# Designing a minibinder for a CENP-V/GFA domain

How does a small helical protein hold on to a surface where oily side chains sit among charged and polar ones? It has to cover the nonpolar groups without stranding a charge or crowding like charges together. That is the problem posed by our target, a CENP-V/GFA domain-containing protein from leotiomyceta.

Target sequence: MQVGGCSIESVTTTTGSCLCNACTYAYTGSPALKAICHCISCRKISGGSNTVNYAVPEGNFSVTGGSPKSFSKDHEYGMVLTVFFCPDCGSTLWKEATAEQLKGFKLVQAGTLTESEKLDDGVDAEFYTTTRVPWLVALSGVDKRAEF

Starting binder, 93 residues: DEDAEFRRRLQELFRRLSAGAKARDQDEAMKALDEIAELYKKRGVILTPKQFKLLLALRFKIADGKKFTEEEEEEVNKMAQDIKDAVNAGLNQ

This is the structural model for those sequences.
Amino acid sequence: MQVGGCSIESVTTTTGSCLCNACTYAYTGSPALKAICHCISCRKISGGSNTVNYAVPEGNFSVTGGSPKSFSKDHEYGMVLTVFFCPDCGSTLWKEATAEQLKGFKLVQAGTLTESEKLDDGVDAEFYTTTRVPWLVALSGVDKRAEF
Amino acid sequence: DEDAEFRRRLQELFRRLSAGAKARDQDEAMKALDEIAELYKKRGVILTPKQFKLLLALRFKIADGKKFTEEEEEEVNKMAQDIKDAVNAGLNQ
């Protein structure tokens, strides 16, 4: 919360939930990065071709309902990846990674946002483009990284 | 006092960040960023979304072994000054 005589931004709150609504979360402010990750682990996490990740400062994020469960696995590039999901319906809500680049951030899974139109603004980057499925067209105008 | 110590330590940490990045010393530059983050937490500094975006971008640059652009260096210096100014004004307490 900004206090004092110099507040230049209104504080926004974004909420999200799992499929069954038993687990909910919220974050304040804007994500520091929006990225699509095409790595194989993200395919398995989503059950699709990729994950869409909003990197949110950990201090701006809170669980507001339910008790998400976690699962940790060594990523193939030496980081530990932890997924947080609803134990009732299985929806993955956010991830955490021990990569130095992401220290201090939670990776909110954009598909779980309550306000689905937030995804209309697009993303900043694509990661692991070497494993992007060939039938998906690379996004124009975004940063592209072959790996992380 | 505590404000003067905070400003001195913050100035030193940003100097270490810049020196580490210039030398392509990834470990030292990342360590400086981590210590900056801890200093903010202990002092209760509330960072703006733009400042979080900058910090995340710098972490990626350091991990890639890349130098900061002139614009990035200016943004880092501005961030350091803005935080010092906010602490002096009592906005983060």

Nothing here is measured: structures and mutation effects alike are inferred from computer predictions. Each variant is built on, and compared with, the best design so far, called the reference. Mutated positions always belong to the binder.

1. Q: In binder helix 3, K53 rests on target A32, and F60 nestles among target L33, Q101, L102, F127 and F148. Would K to M at position 53 with F to T at position 60 make predicted binding worse or better? A: Far worse, and the reference stays. The model cannot place the variant reliably. Threonine is probably too small and polar to replace the ring, though the lost lysine may matter too.

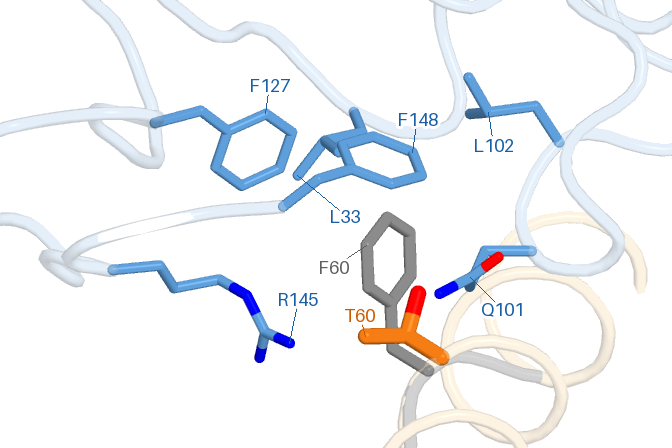
F to T at position 60, overlaid on the reference pose near target L33, L102, F127 and F148, with the old side chain gray, the new orange and the target blue. Throughout, dashed lines are the polar contacts of just the one model drawn; the description keeps to bonds found in a majority of the models.

2. Q: Binder R59, in helix 3, forms a salt bridge with target E100, hydrogen-bonds to its backbone and touches Q101. Loop residue L91 has no lasting contact. Where does R to Y at position 59 with L to M at position 91 land in the predictions? A: Far below the reference, with no trustworthy pose. Tyrosine lacks arginine's charge and flexible hydrogen-bonding reach, making it the likelier cause.

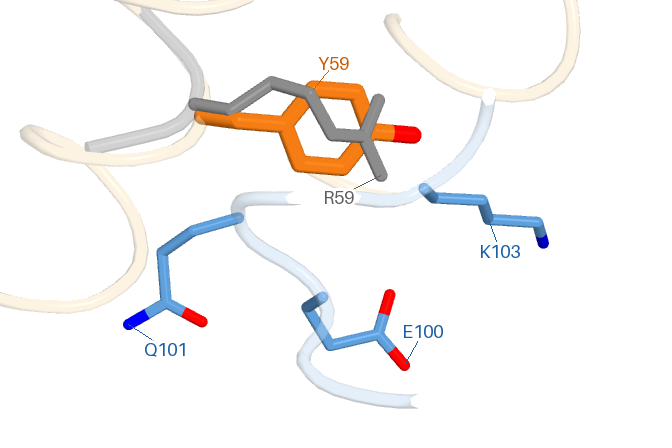
R to Y at position 59, overlaid on the reference pose beside target E100, Q101 and K103.

3. Q: Binder D34, in helix 2, pairs with target K103 but sits near the like-charged E100. Loop residue T48 has no stable contact. Is a colleague right to expect weaker binding from D to N at position 34 with T to S at position 48? A: No, predicted binding is stronger, and both mutations carry forward. N34 hydrogen-bonds to E100 and still touches K103, while S48 stays uninvolved. Relieving the repulsion plausibly outweighs losing the salt bridges from binder positions 34 and 59.

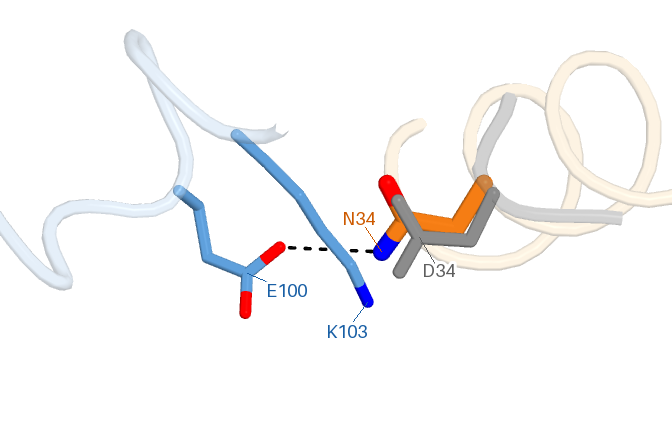
D to N at position 34, with target E100 and K103.

4. Q: Neither binder R43, in helix 2, nor the terminal Q93 holds a steady contact. Will R to P at position 43 with Q to K at position 93 strengthen modelled binding? A: No, it weakens, and the reference stays. The pose shifts, P43 only grazes target G59, and K93 finds no partner. Proline may distort the helix, since it cannot donate a backbone hydrogen bond.

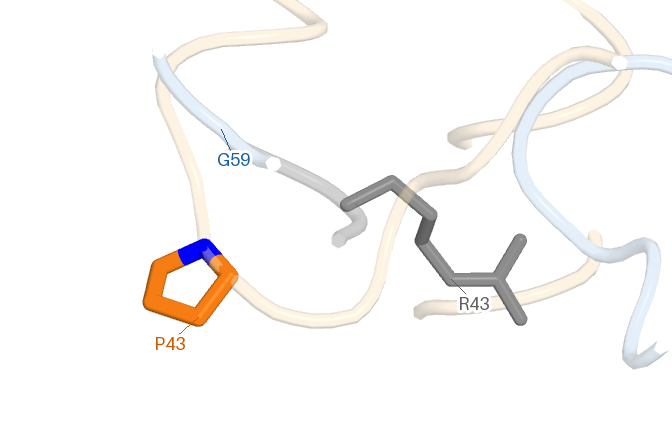
R to P at position 43 near target G59, with the old binder overlaid on the new pose.

5. Q: Binder loop residue V45, like Q93, has no regular target partner. What's the predicted verdict on V to K at position 45 with Q to H at position 93? A: Strongly unfavorable, so neither is kept. No dependable pose emerges. The contacts do not explain this, although valine might support the loop leading into helix 3.

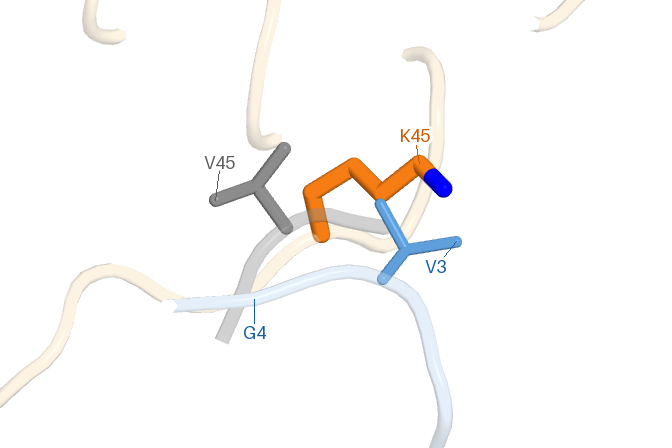
V to K at position 45, overlaid on the reference pose near target V3 and G4.

6. Q: Binder N34 hydrogen-bonds to target E100 and touches K103, while loop residue I46 makes no consistent contact. Would N to D at position 34 with I to F at position 46 hurt or help predicted binding? A: It hurts badly, and the reference stands. The model finds no convincing arrangement. Aspartate presumably restores the repulsion with E100, but the starting design docked with it, so the bulky phenylalanine may add trouble.

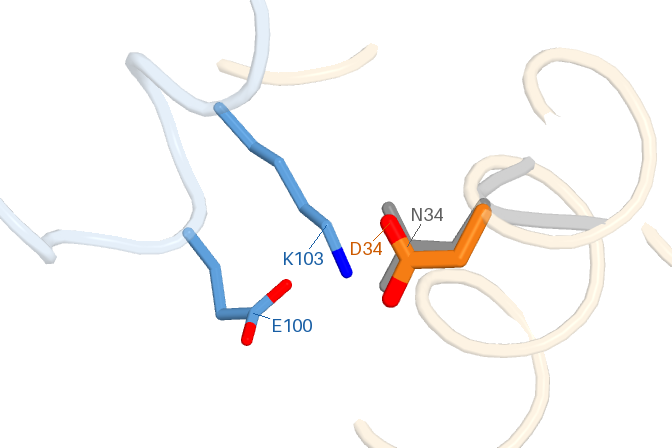
N to D at position 34, overlaid on the reference pose with target E100 and K103.

7. Q: Binder V45 has no steady contact, and F60 lies against target Q101, L102, F127 and F148. Where do the predictions put V to F at position 45 with F to S at position 60? A: Far below the reference, with its placement uncertain. Serine would leave the aromatic patch uncovered, but both positions have featured in earlier setbacks, so either could be responsible.

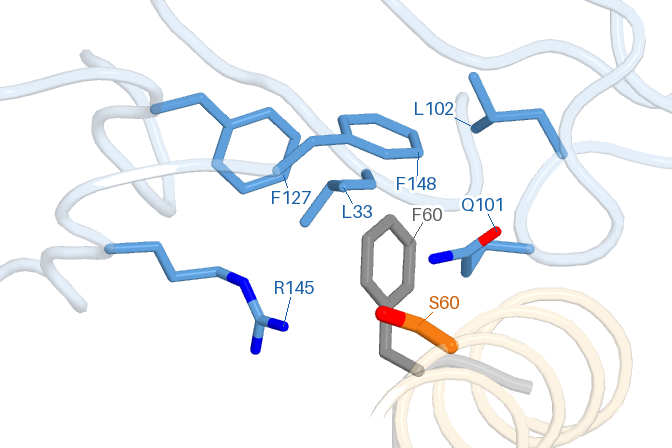
F to S at position 60, overlaid on the reference pose among target L33, L102, F127 and F148.

8. Q: In binder helix 2, M30 leans on target E100 and R43 has no lasting contact. My colleague expects M to F at position 30 with R to M at position 43 to weaken binding. Does the model agree? A: No, it predicts stronger binding, and this becomes the reference. The pose shifts, F30 lies against E100, and binder R59 regains its salt bridge there. The ring may offer a broader packing surface. M43 stays off the target but, unlike proline, suits a helix. The credit cannot be divided.

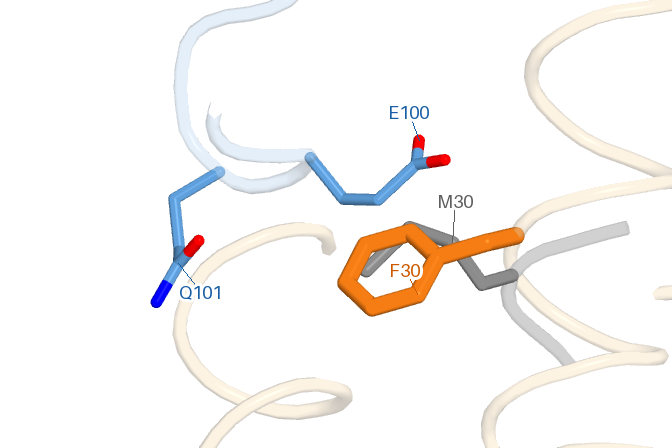
M to F at position 30, with target E100 and Q101.

9. Q: Binder K41, in helix 2, forms a salt bridge with target E58, and P49, at the start of helix 3, brushes target S30. Will K to Y at position 41 with P to D at position 49 tighten predicted binding? A: No, it is much weaker, and both are dropped. The variant has no credible docking. Tyrosine cannot replace the charge pairing with E58, which is one possible cause.

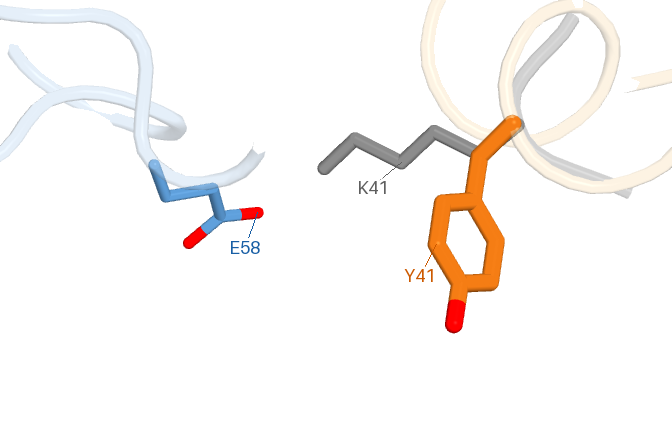
K to Y at position 41, overlaid on the reference pose beside target E58.

10. Q: Binder P49 just reaches target S30, and F52, a turn along helix 3, covers target P57 and F105. What's the computed verdict on P to D at position 49 with F to S at position 52? A: Favorable, and both carry forward. D49 sits against target G29 and S30, hydrogen-bonding to the side chain and backbone of S30. S52 keeps only P57. In the shifted pose, binder L47 meets target P57 and hydrogen-bonds through its backbone to N60, while binder R59 loses its salt bridge but touches K103. A smaller residue at 52 may let the loop approach. D49 is evidently acceptable here, which casts more suspicion on the tyrosine in variant 9.

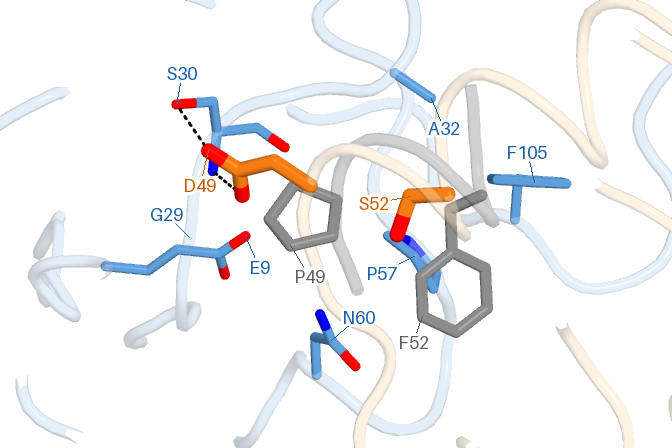
F to S at position 52 and P to D at position 49, with target G29, S30, P57, N60 and F105.

11. Q: Binder G20, in helix 1, and A37, in helix 2, have no persistent contacts. Would G to A at position 20 with A to M at position 37 make modelled binding worse or better? A: Worse, so the reference remains. Neither new residue engages the target, leaving the loss unexplained by contacts.

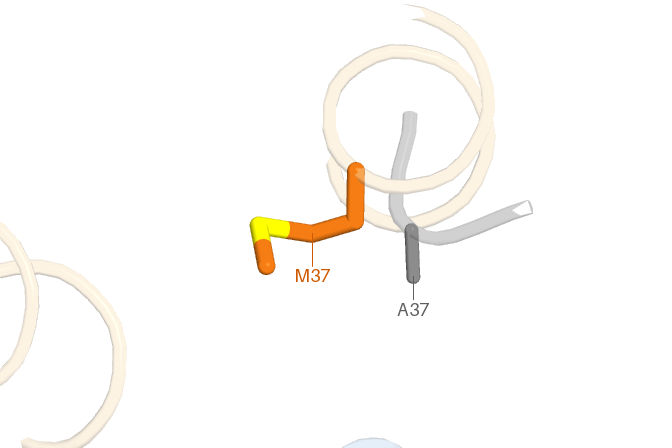
A to M at position 37, with no target residue near enough to draw.

12. Q: In binder helix 3, S52 touches target P57, and L56 fits against target A32, L33 and F105. Where does S to K at position 52 with L to A at position 56 fall in the predictions? A: Far below the reference, with no reliable pose. Alanine probably leaves a hydrophobic gap. Position 52 has accommodated bulky phenylalanine, so any problem with lysine may involve its charge more than its size.

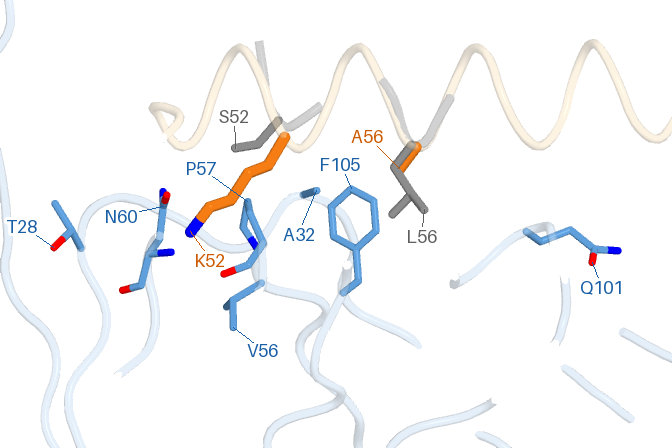
L to A at position 56 and S to K at position 52, overlaid on the reference pose near target A32, P57 and F105.

13. Q: Binder E2, in helix 1, and A37 both lack steady contacts. Is my colleague right to predict poorer binding from E to S at position 2 with A to M at position 37? A: No, predicted binding is comparable, and the reference stays. M37 now reaches target G104 and F105, and binder R59 again pairs with E100, yet these contacts bring no net gain. This hints that the alanine at position 20 was the burden in variant 11.

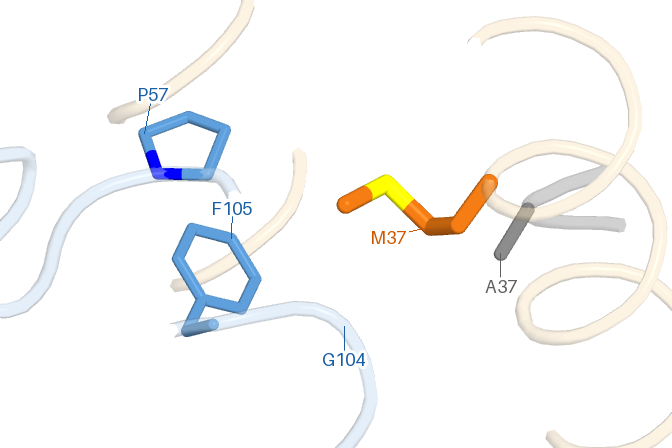
A to M at position 37, with target P57, G104 and F105.

14. Q: In binder helix 3, F60 contacts target Q101, L102, F127, R145 and F148, and D64 forms a salt bridge with R145. Will F to G at position 60 with D to Q at position 64 strengthen predicted binding? A: No, it is far weaker, and neither is kept. The model cannot settle on a pose. Glycine removes the ring and can loosen the helix, while glutamine gives up the charge, so both plausibly contribute.

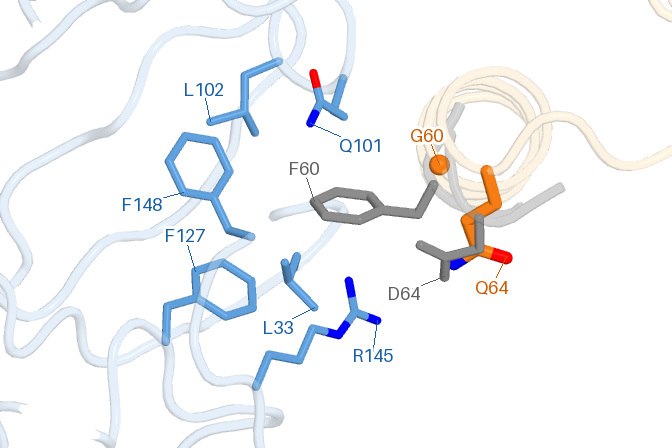
F to G at position 60 and D to Q at position 64, with target L102, F127, R145 and F148.

15. Q: Binder S18, in helix 1, and V76, in helix 4, have no stable target contacts. What's the predicted verdict on S to L at position 18 with V to A at position 76? A: Favorable, and both are kept. Neither new residue engages the target, so contacts offer no explanation. Leucine and alanine favor helices more than the residues they replace, which might steady the fold.

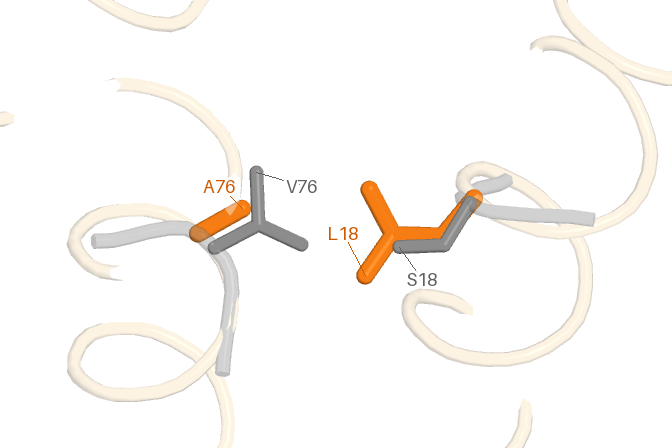
S to L at position 18 and V to A at position 76, with no target residue near enough to draw.

Variant 15 is the best design overall. It is predicted to bind far better than the start, with a confidently modelled interface.

Final binder: DEDAEFRRRLQELFRRLLAGAKARDQDEAFKALNEIAELYKKMGVILSDKQSKLLLALRFKIADGKKFTEEEEEEANKMAQDIKDAVNAGLNQ

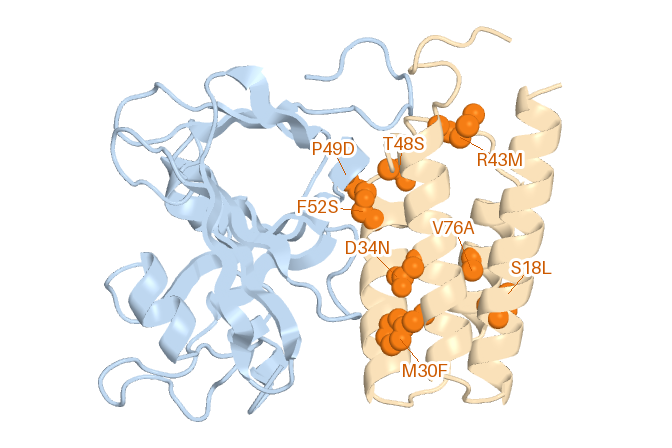
The final complex, with the target pale blue, the binder pale orange and side chains that differ from the start as orange spheres.

## What this target wants

The predictions favor an interface carried by binder helix 3. It has a large hydrophobic leucine at 56 against target A32, L33 and F105, and an aromatic ring at 60 against target L102, F127 and F148. Binder R59 hydrogen-bonds to the backbone of target E100 and K103, and binder D64 pairs with target R145. Binder K53 and A63 add packing on target A32 and Q101, respectively.

Around that core, the models favor neutral asparagine at binder position 34 and phenylalanine at 30, both facing target E100. They also favor aspartate at 49, hydrogen-bonding to target S30, together with a small serine at 52. In that arrangement, binder I46 and L47 lie against the target around T28, P57 and N60.

The predictions argue against shrinking binder positions 56 or 60, placing an acid at 34, putting proline at 43, or swapping K41 or R59 for tyrosine. Changes at 45 and 46 also call for caution. Because every variant carries paired mutations, each of these preferences remains an inference.